# A minibinder for an Actinoplanes restriction endonuclease

Our target is a restriction endonuclease from Actinoplanes, possibly just one domain of it: MNDGYIFYLVGALNREVLAAALTDLTESEVDIGDDGQDDRNWAAPVSCTVTPLIGDLSWHLDIYFTDAVVKTPPTTVAVAFLAARLKTVVAYKEIPLPPSAFWLVDPHGARTRARIYEEDDGYQIDAVERPIAALPLAPVAVIEPWLRS

Our starting design is a helical minibinder of 64 residues: RRYDPNLTPEEYEALYQRLRAVLADAKGPDYPDQFSEAQLIALLNVSIAEGYFPDSIEEIRRAQ

The predicted pose of the binder on its target:
Amino acid sequence: MNDGYIFYLVGALNREVLAAALTDLTESEVDIGDDGQDDRNWAAPVSCTVTPLIGDLSWHLDIYFTDAVVKTPPTTVAVAFLAARLKTVVAYKEIPLPPSAFWLVDPHGARTRARIYEEDDGYQIDAVERPIAALPLAPVAVIEPWLRS
Amino acid sequence: RRYDPNLTPEEYEALYQRLRAVLADAKGPDYPDQFSEAQLIALLNVSIAEGYFPDSIEEIRRAQ
């Protein structure tokens, strides 16, 4: 059972658009808020905690499912859906290691490996494996070749 | 960012087994077997250098 998603945004966050997108994706009621918000609805089938970030990534999305959730699409489906609905690049990790290994998905469904470091002064997109239009200045490099068959 | 914990061979082997467990937890029990030993060692070395395992290293050292 999928317990949720961890996503990163490269761009602005519209909470209403995000809530509607997650509702459509999961066919369930969604609560969205930040850590300090007192009026969260933790009984909702889906909760999304948003946290602002510094650097090349702007928002962290911690999406959690309760047992009441109706539909939990695979991460690759969810990330592409959200990138299109939010009209932004969404980053995620397929496996937790190495820490710098990410995937990026743009609003048109283009997907690339990326190397993203979390530095003391914020996130840095160090390289992408394929150029993407939303990040035209990102350096191009081979990313994590050992993960390919 | 680079992290060099100066591991003993026993600690390195313990981290290798933890790497395999992380992969199995992420993608299923047979997932680590889809990689060669050389691929797993390369992934381990990069993950150590990027600071993935500091808590695991501390746990291993305490158990000794």

The site centers on a largely nonpolar target loop running E94, I95, P96, L97, P98, P99 and S100, together with W146 and L147 on a target helix. Every residue we meet numbered 94 or higher belongs to the target.

The binder's first helix lays L19, V22 and A26 against that loop, while K27 forms a salt bridge with E94. From its third helix, Q39, L43 and V46 meet the target's W146, and E50 reaches P99 and S100. Y52, on the fourth helix, rests against L97 and P99.

All the structures and binding effects here are predictions, and experiments could tell a different story. Each candidate is built from, and compared with, the best design so far, which we call the working design.

## The binder's N-terminus

We begin with R1->N, and this candidate is predicted to hold the target about as well as the working design. The arginine has no settled partner, whereas the asparagine hydrogen-bonds to the target's E119. A bond at a chain end may gain little over bonding to water. We keep R1.

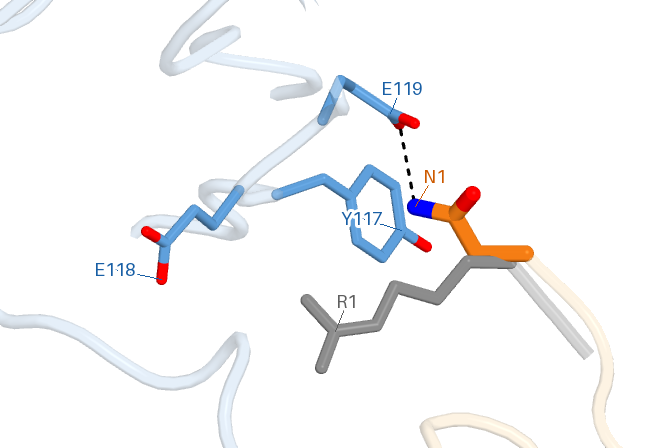
R1->N, with the old side chain in gray, the new one in orange and target residues Y117, E118 and E119 in blue. Dashes in these pictures mark polar contacts in a single prediction; the text counts only contacts that most of the models share.

## The helices facing the proline-rich loop

Next come V22->I, L23->R, L43->I and E50->M, and the predicted outlook for binding is strongly negative. No reliable bound arrangement emerges, so we can reason only from the old contacts. V22 sits against the target's P96 and L97, L23 grazes I95 and L97, and L43 touches L97, P98 and W146. E50 lies against P99 and hydrogen-bonds to S100, including its backbone. Methionine is a poor substitute for that carboxylate, and arginine brings charge near nonpolar residues, but any of the changes could contribute.

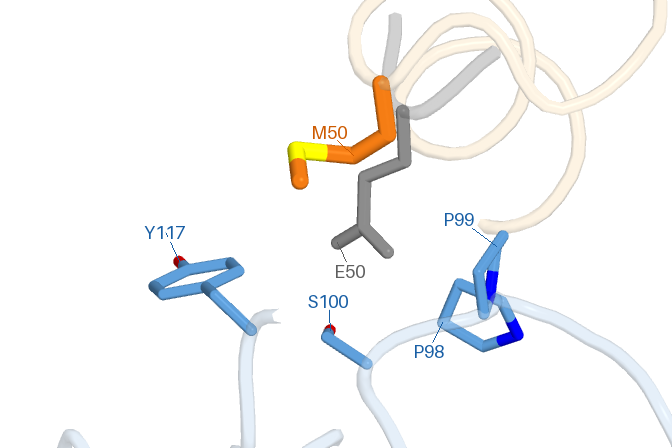
E50->M, overlaid on the working design's pose, with target residues P98, P99, S100 and Y117.

After R1->E, L23->E, Y31->E and Q39->F, modelled binding is much weaker, again with no trustworthy placement. L23 and Y31 both brush the target's I95, where glutamates would plausibly be unwelcome. Q39 lies against W146 and hydrogen-bonds to its backbone, a bond that a phenylalanine side chain cannot make. We cannot separate these possible costs.

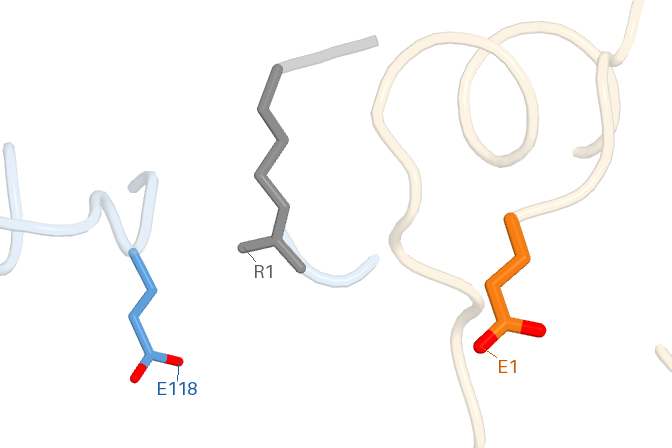
R1->E, overlaid on the working design's pose, with target residue E118.

The candidate bearing L19->E, L43->I, V46->A and E50->Y is predicted to stick far less well than the working design. Its position on the target is uncertain, but the chemistry suggests several problems. A charge replaces the leucine that covers the target's L97, alanine offers P98 and W146 less surface than valine does, and the carboxylate facing S100 disappears.

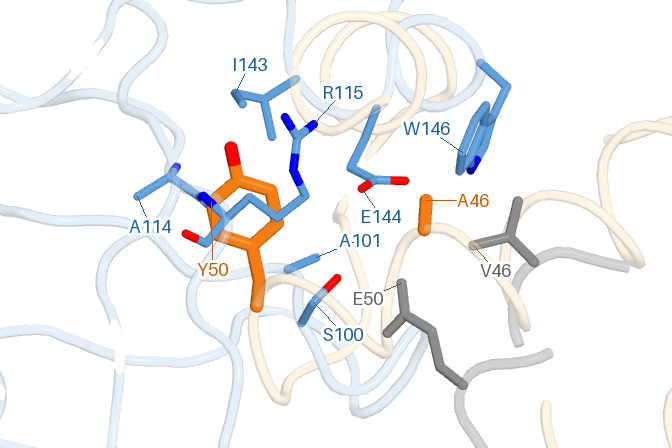
E50->Y and V46->A, overlaid on the working design's pose, with target residues including S100, R115, E144 and W146.

For L23->N with E50->D, the computed binding outlook is very unfavorable, and no dependable complex appears. Aspartate keeps the charge of glutamate but is one carbon shorter, so it may fall short of the target's S100. The polar asparagine near I95 and L97 could also be responsible.

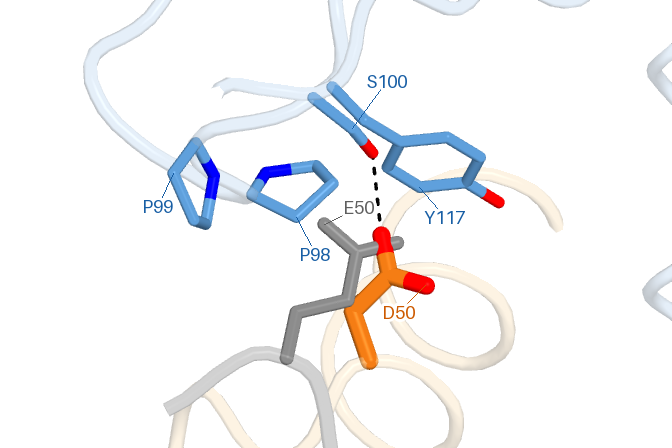
E50->D, with target residues P98, P99, S100 and Y117.

With K27->R and E50->T, binding is expected to be far weaker, and the new contacts cannot be read reliably. In principle, arginine could preserve the lysine's salt bridge to the target's E94. Short, branched threonine is the bigger departure, which makes lost bonding to S100 the likelier explanation.

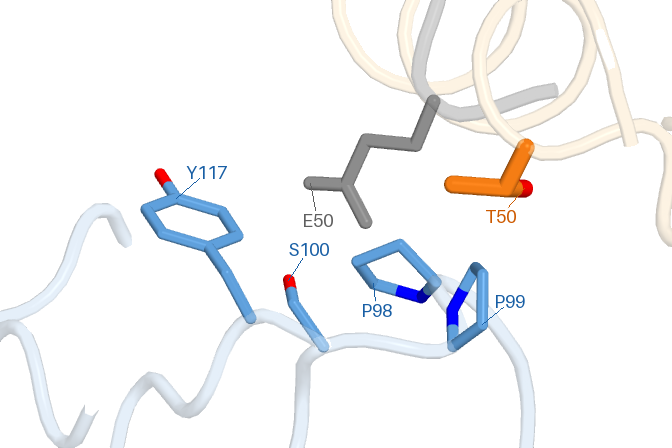
E50->T, with target residues P98, P99, S100 and Y117.

A binder carrying R1->K and E50->Y is predicted to grip much more poorly, with no convincing docked position. The first change is conservative and affects a residue with no stable contact. Suspicion therefore falls on the bulky ring replacing the glutamate beside the target's P99 and S100. Our working design is still the starting sequence.

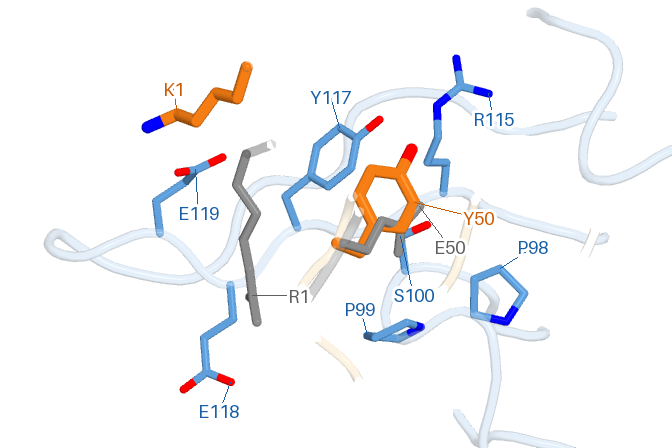
E50->Y and R1->K, overlaid on the working design's pose, with target residues including P99, S100, Y117 and E119.

## Around the target's L97 and W146

Now take L19->M with F35->L, where the predicted effect on binding is positive. Methionine keeps the leucine's contact with the target's L97, and its flexible chain may fit there more comfortably. At position 35, phenylalanine touches L147, while leucine finds no lasting contact. The contacts alone do not tell us which change helps. Both enter the working design.

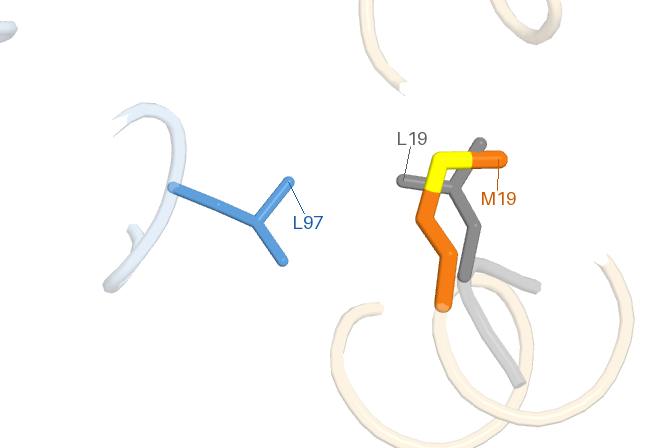
L19->M, with target residue L97.

Following M19->L, A42->V, E50->S and Y52->F, computed binding is much weaker, and the binder cannot be placed with confidence. Position 19 simply reverts. Valine may crowd the target's W146 where alanine fits, serine may be too short to reach S100, and phenylalanine removes the hydroxyl from a ring lying against P96, L97 and P99. We carry none of these forward.

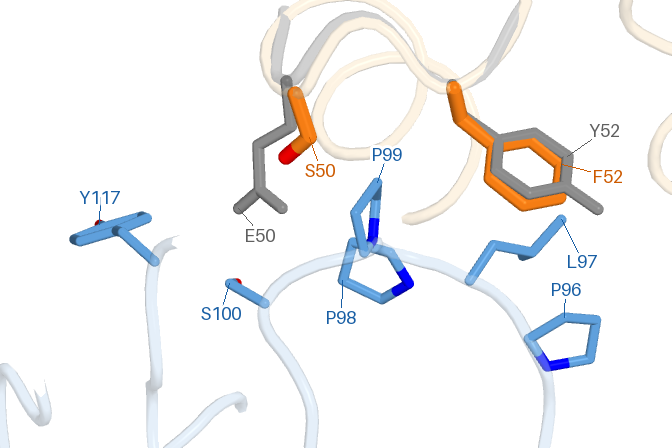
E50->S and Y52->F, overlaid on the working design's pose, with target residues P96 through S100 and Y117.

With R2->N alone, the binder is expected to attach about as well as the working design. Neither side chain engages the target steadily. Elsewhere, the binder's L23 settles against L97, with no evident benefit, and the working design stays as it is.

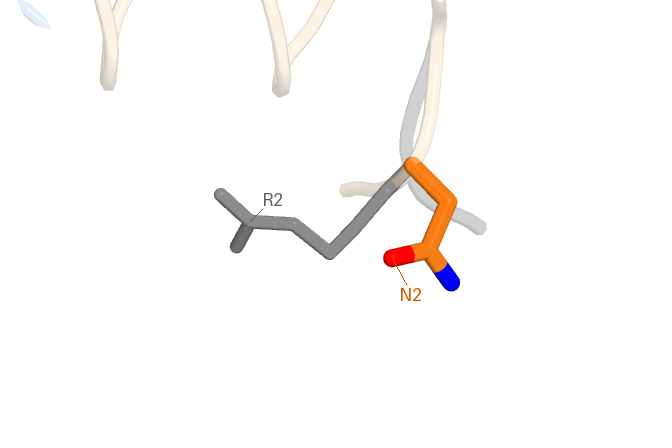
R2->N, with no target residue close enough to be drawn.

For Q39->W, the binding forecast is negative. In the current working design, the glutamine only skims the target's W146 and R148, whereas tryptophan presses against W146. That added contact does not explain the loss. Perhaps a slim polar side chain suits this spot better than a large ring. We keep Q39.

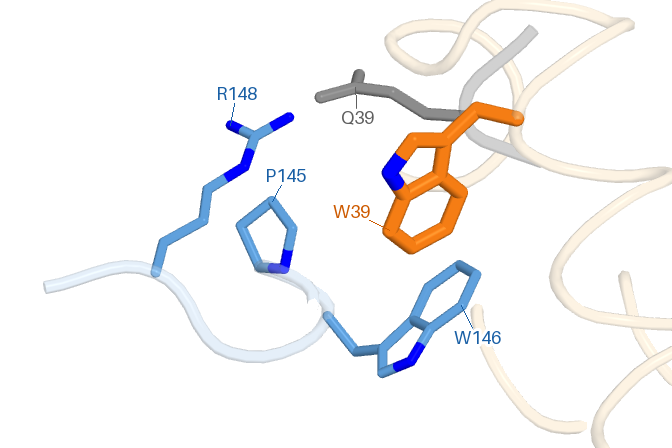
Q39->W, with target residues P145, W146 and R148.

After V46->I and E50->T, predicted binding is far weaker, with no well-defined complex. Isoleucine adds bulk where valine already meets the target's P98 and W146, and threonine removes the carboxylate facing S100. Every candidate so far that replaces E50 fares very badly, although each also carries other changes.

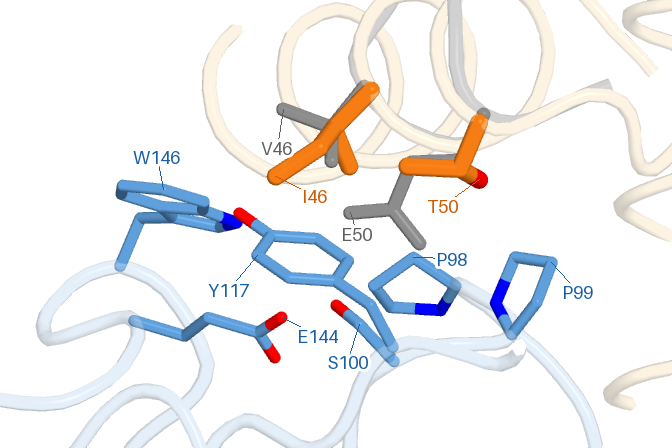
E50->T and V46->I, overlaid on the working design's pose, with target residues including P98, P99, S100 and W146.

## The fourth helix and the rim of the interface

The binder bearing Y52->L is predicted to hold on much less well than the working design. Here we can assign the effect to a single change. Tyrosine spans the target's P96, L97 and P99, while leucine keeps L97 and P99 but loses P96. A new contact between the binder's L23 and L97 does not compensate. Aromatic rings often sit favorably against prolines, and that broad, flat face is probably what leucine lacks. Y52 stays.

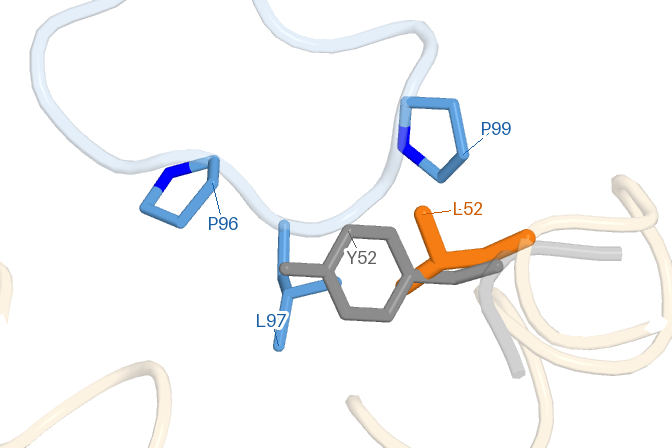
Y52->L, with target residues P96, L97 and P99.

For P54->R, the modelled outlook for binding is favorable. Neither residue makes a persistent contact with the target, so the interface offers no direct explanation. Replacing proline may steady the fourth helix, or the added positive charge may suit this acidic target. R54 joins the working design.

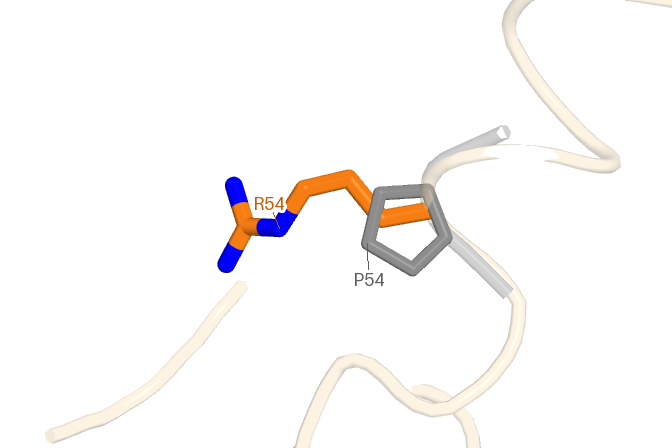
P54->R, with no target residue close enough to be drawn.

With A49->R and S56->D, computed binding is about the same. Neither position holds on to the target before or after, and the added charges cancel overall. The binder's Q39 picks up a contact with L147, without a clear gain. We leave both changes behind.

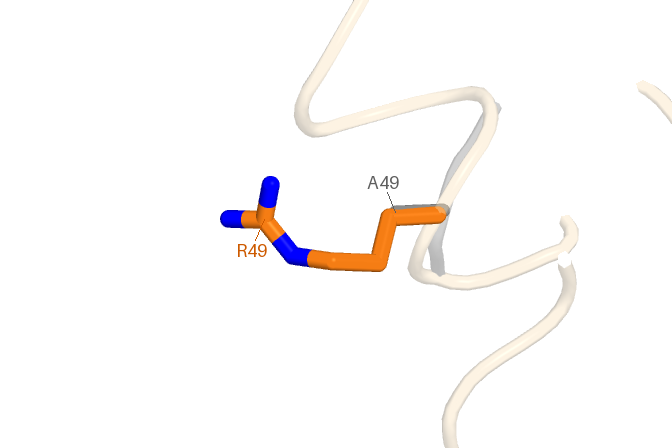
A49->R, with no target residue close enough to be drawn.

The candidate combining R2->N, L23->M, D25->N and A38->E is predicted to stick better than the working design. L23 lightly touches the target's I95 and L97, but methionine has no regular contact, and neither do the other positions, before or after. The contacts therefore leave the gain unexplained. R2->N makes little difference by itself in an earlier background, and we cannot single out any change here. We keep the whole set.

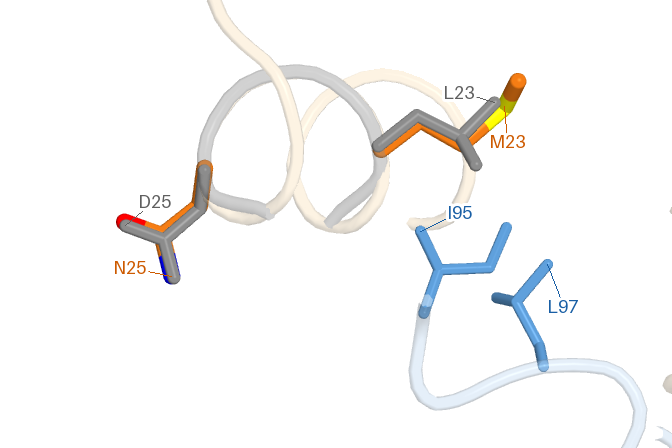
L23->M and D25->N, with target residues I95 and L97.

## The interface as a whole

That candidate is our best overall, and it is predicted to bind far better than the start. It carries R2->N, L19->M, L23->M, D25->N, F35->L, A38->E and P54->R.

Here is its sequence: RNYDPNLTPEEYEALYQRMRAVMANAKGPDYPDQLSEEQLIALLNVSIAEGYFRDSIEEIRRAQ

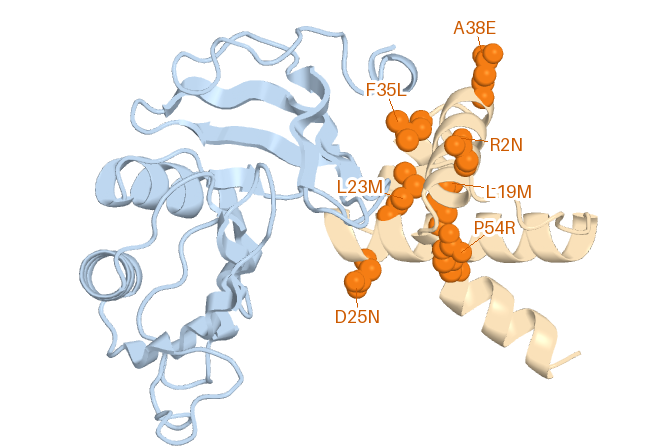
The final complex, with the target in pale blue, the binder in pale orange and the side chains that differ from the start as orange spheres.

So what does this target want? The predictions favor a nonpolar surface fitted to its proline-rich loop and to W146. In the confidently modelled final complex, the binder's M19 and V22 cover L97, while A26 and Y31 meet I95. L43 and V46 lie against P98, and A42 and V46 against W146.

Polar contacts border that surface. The binder's K27 and R1 form salt bridges with E94 and E119, respectively, although R1 appears replaceable by asparagine. Q39 hydrogen-bonds to S149 and the backbone of W146, and E50 bonds to S100.

Above all, the predictions favor keeping the tyrosine ring at binder position 52 and, judging from combined changes, a full-length glutamate at 50. They prefer glutamine to a large aromatic at 39 and, more tentatively, argue against charged or small polar side chains at 19, 23 and 31. The predicted gains come with the central contacts preserved, from a conservative pair of nonpolar swaps and from changes at positions with little direct contact.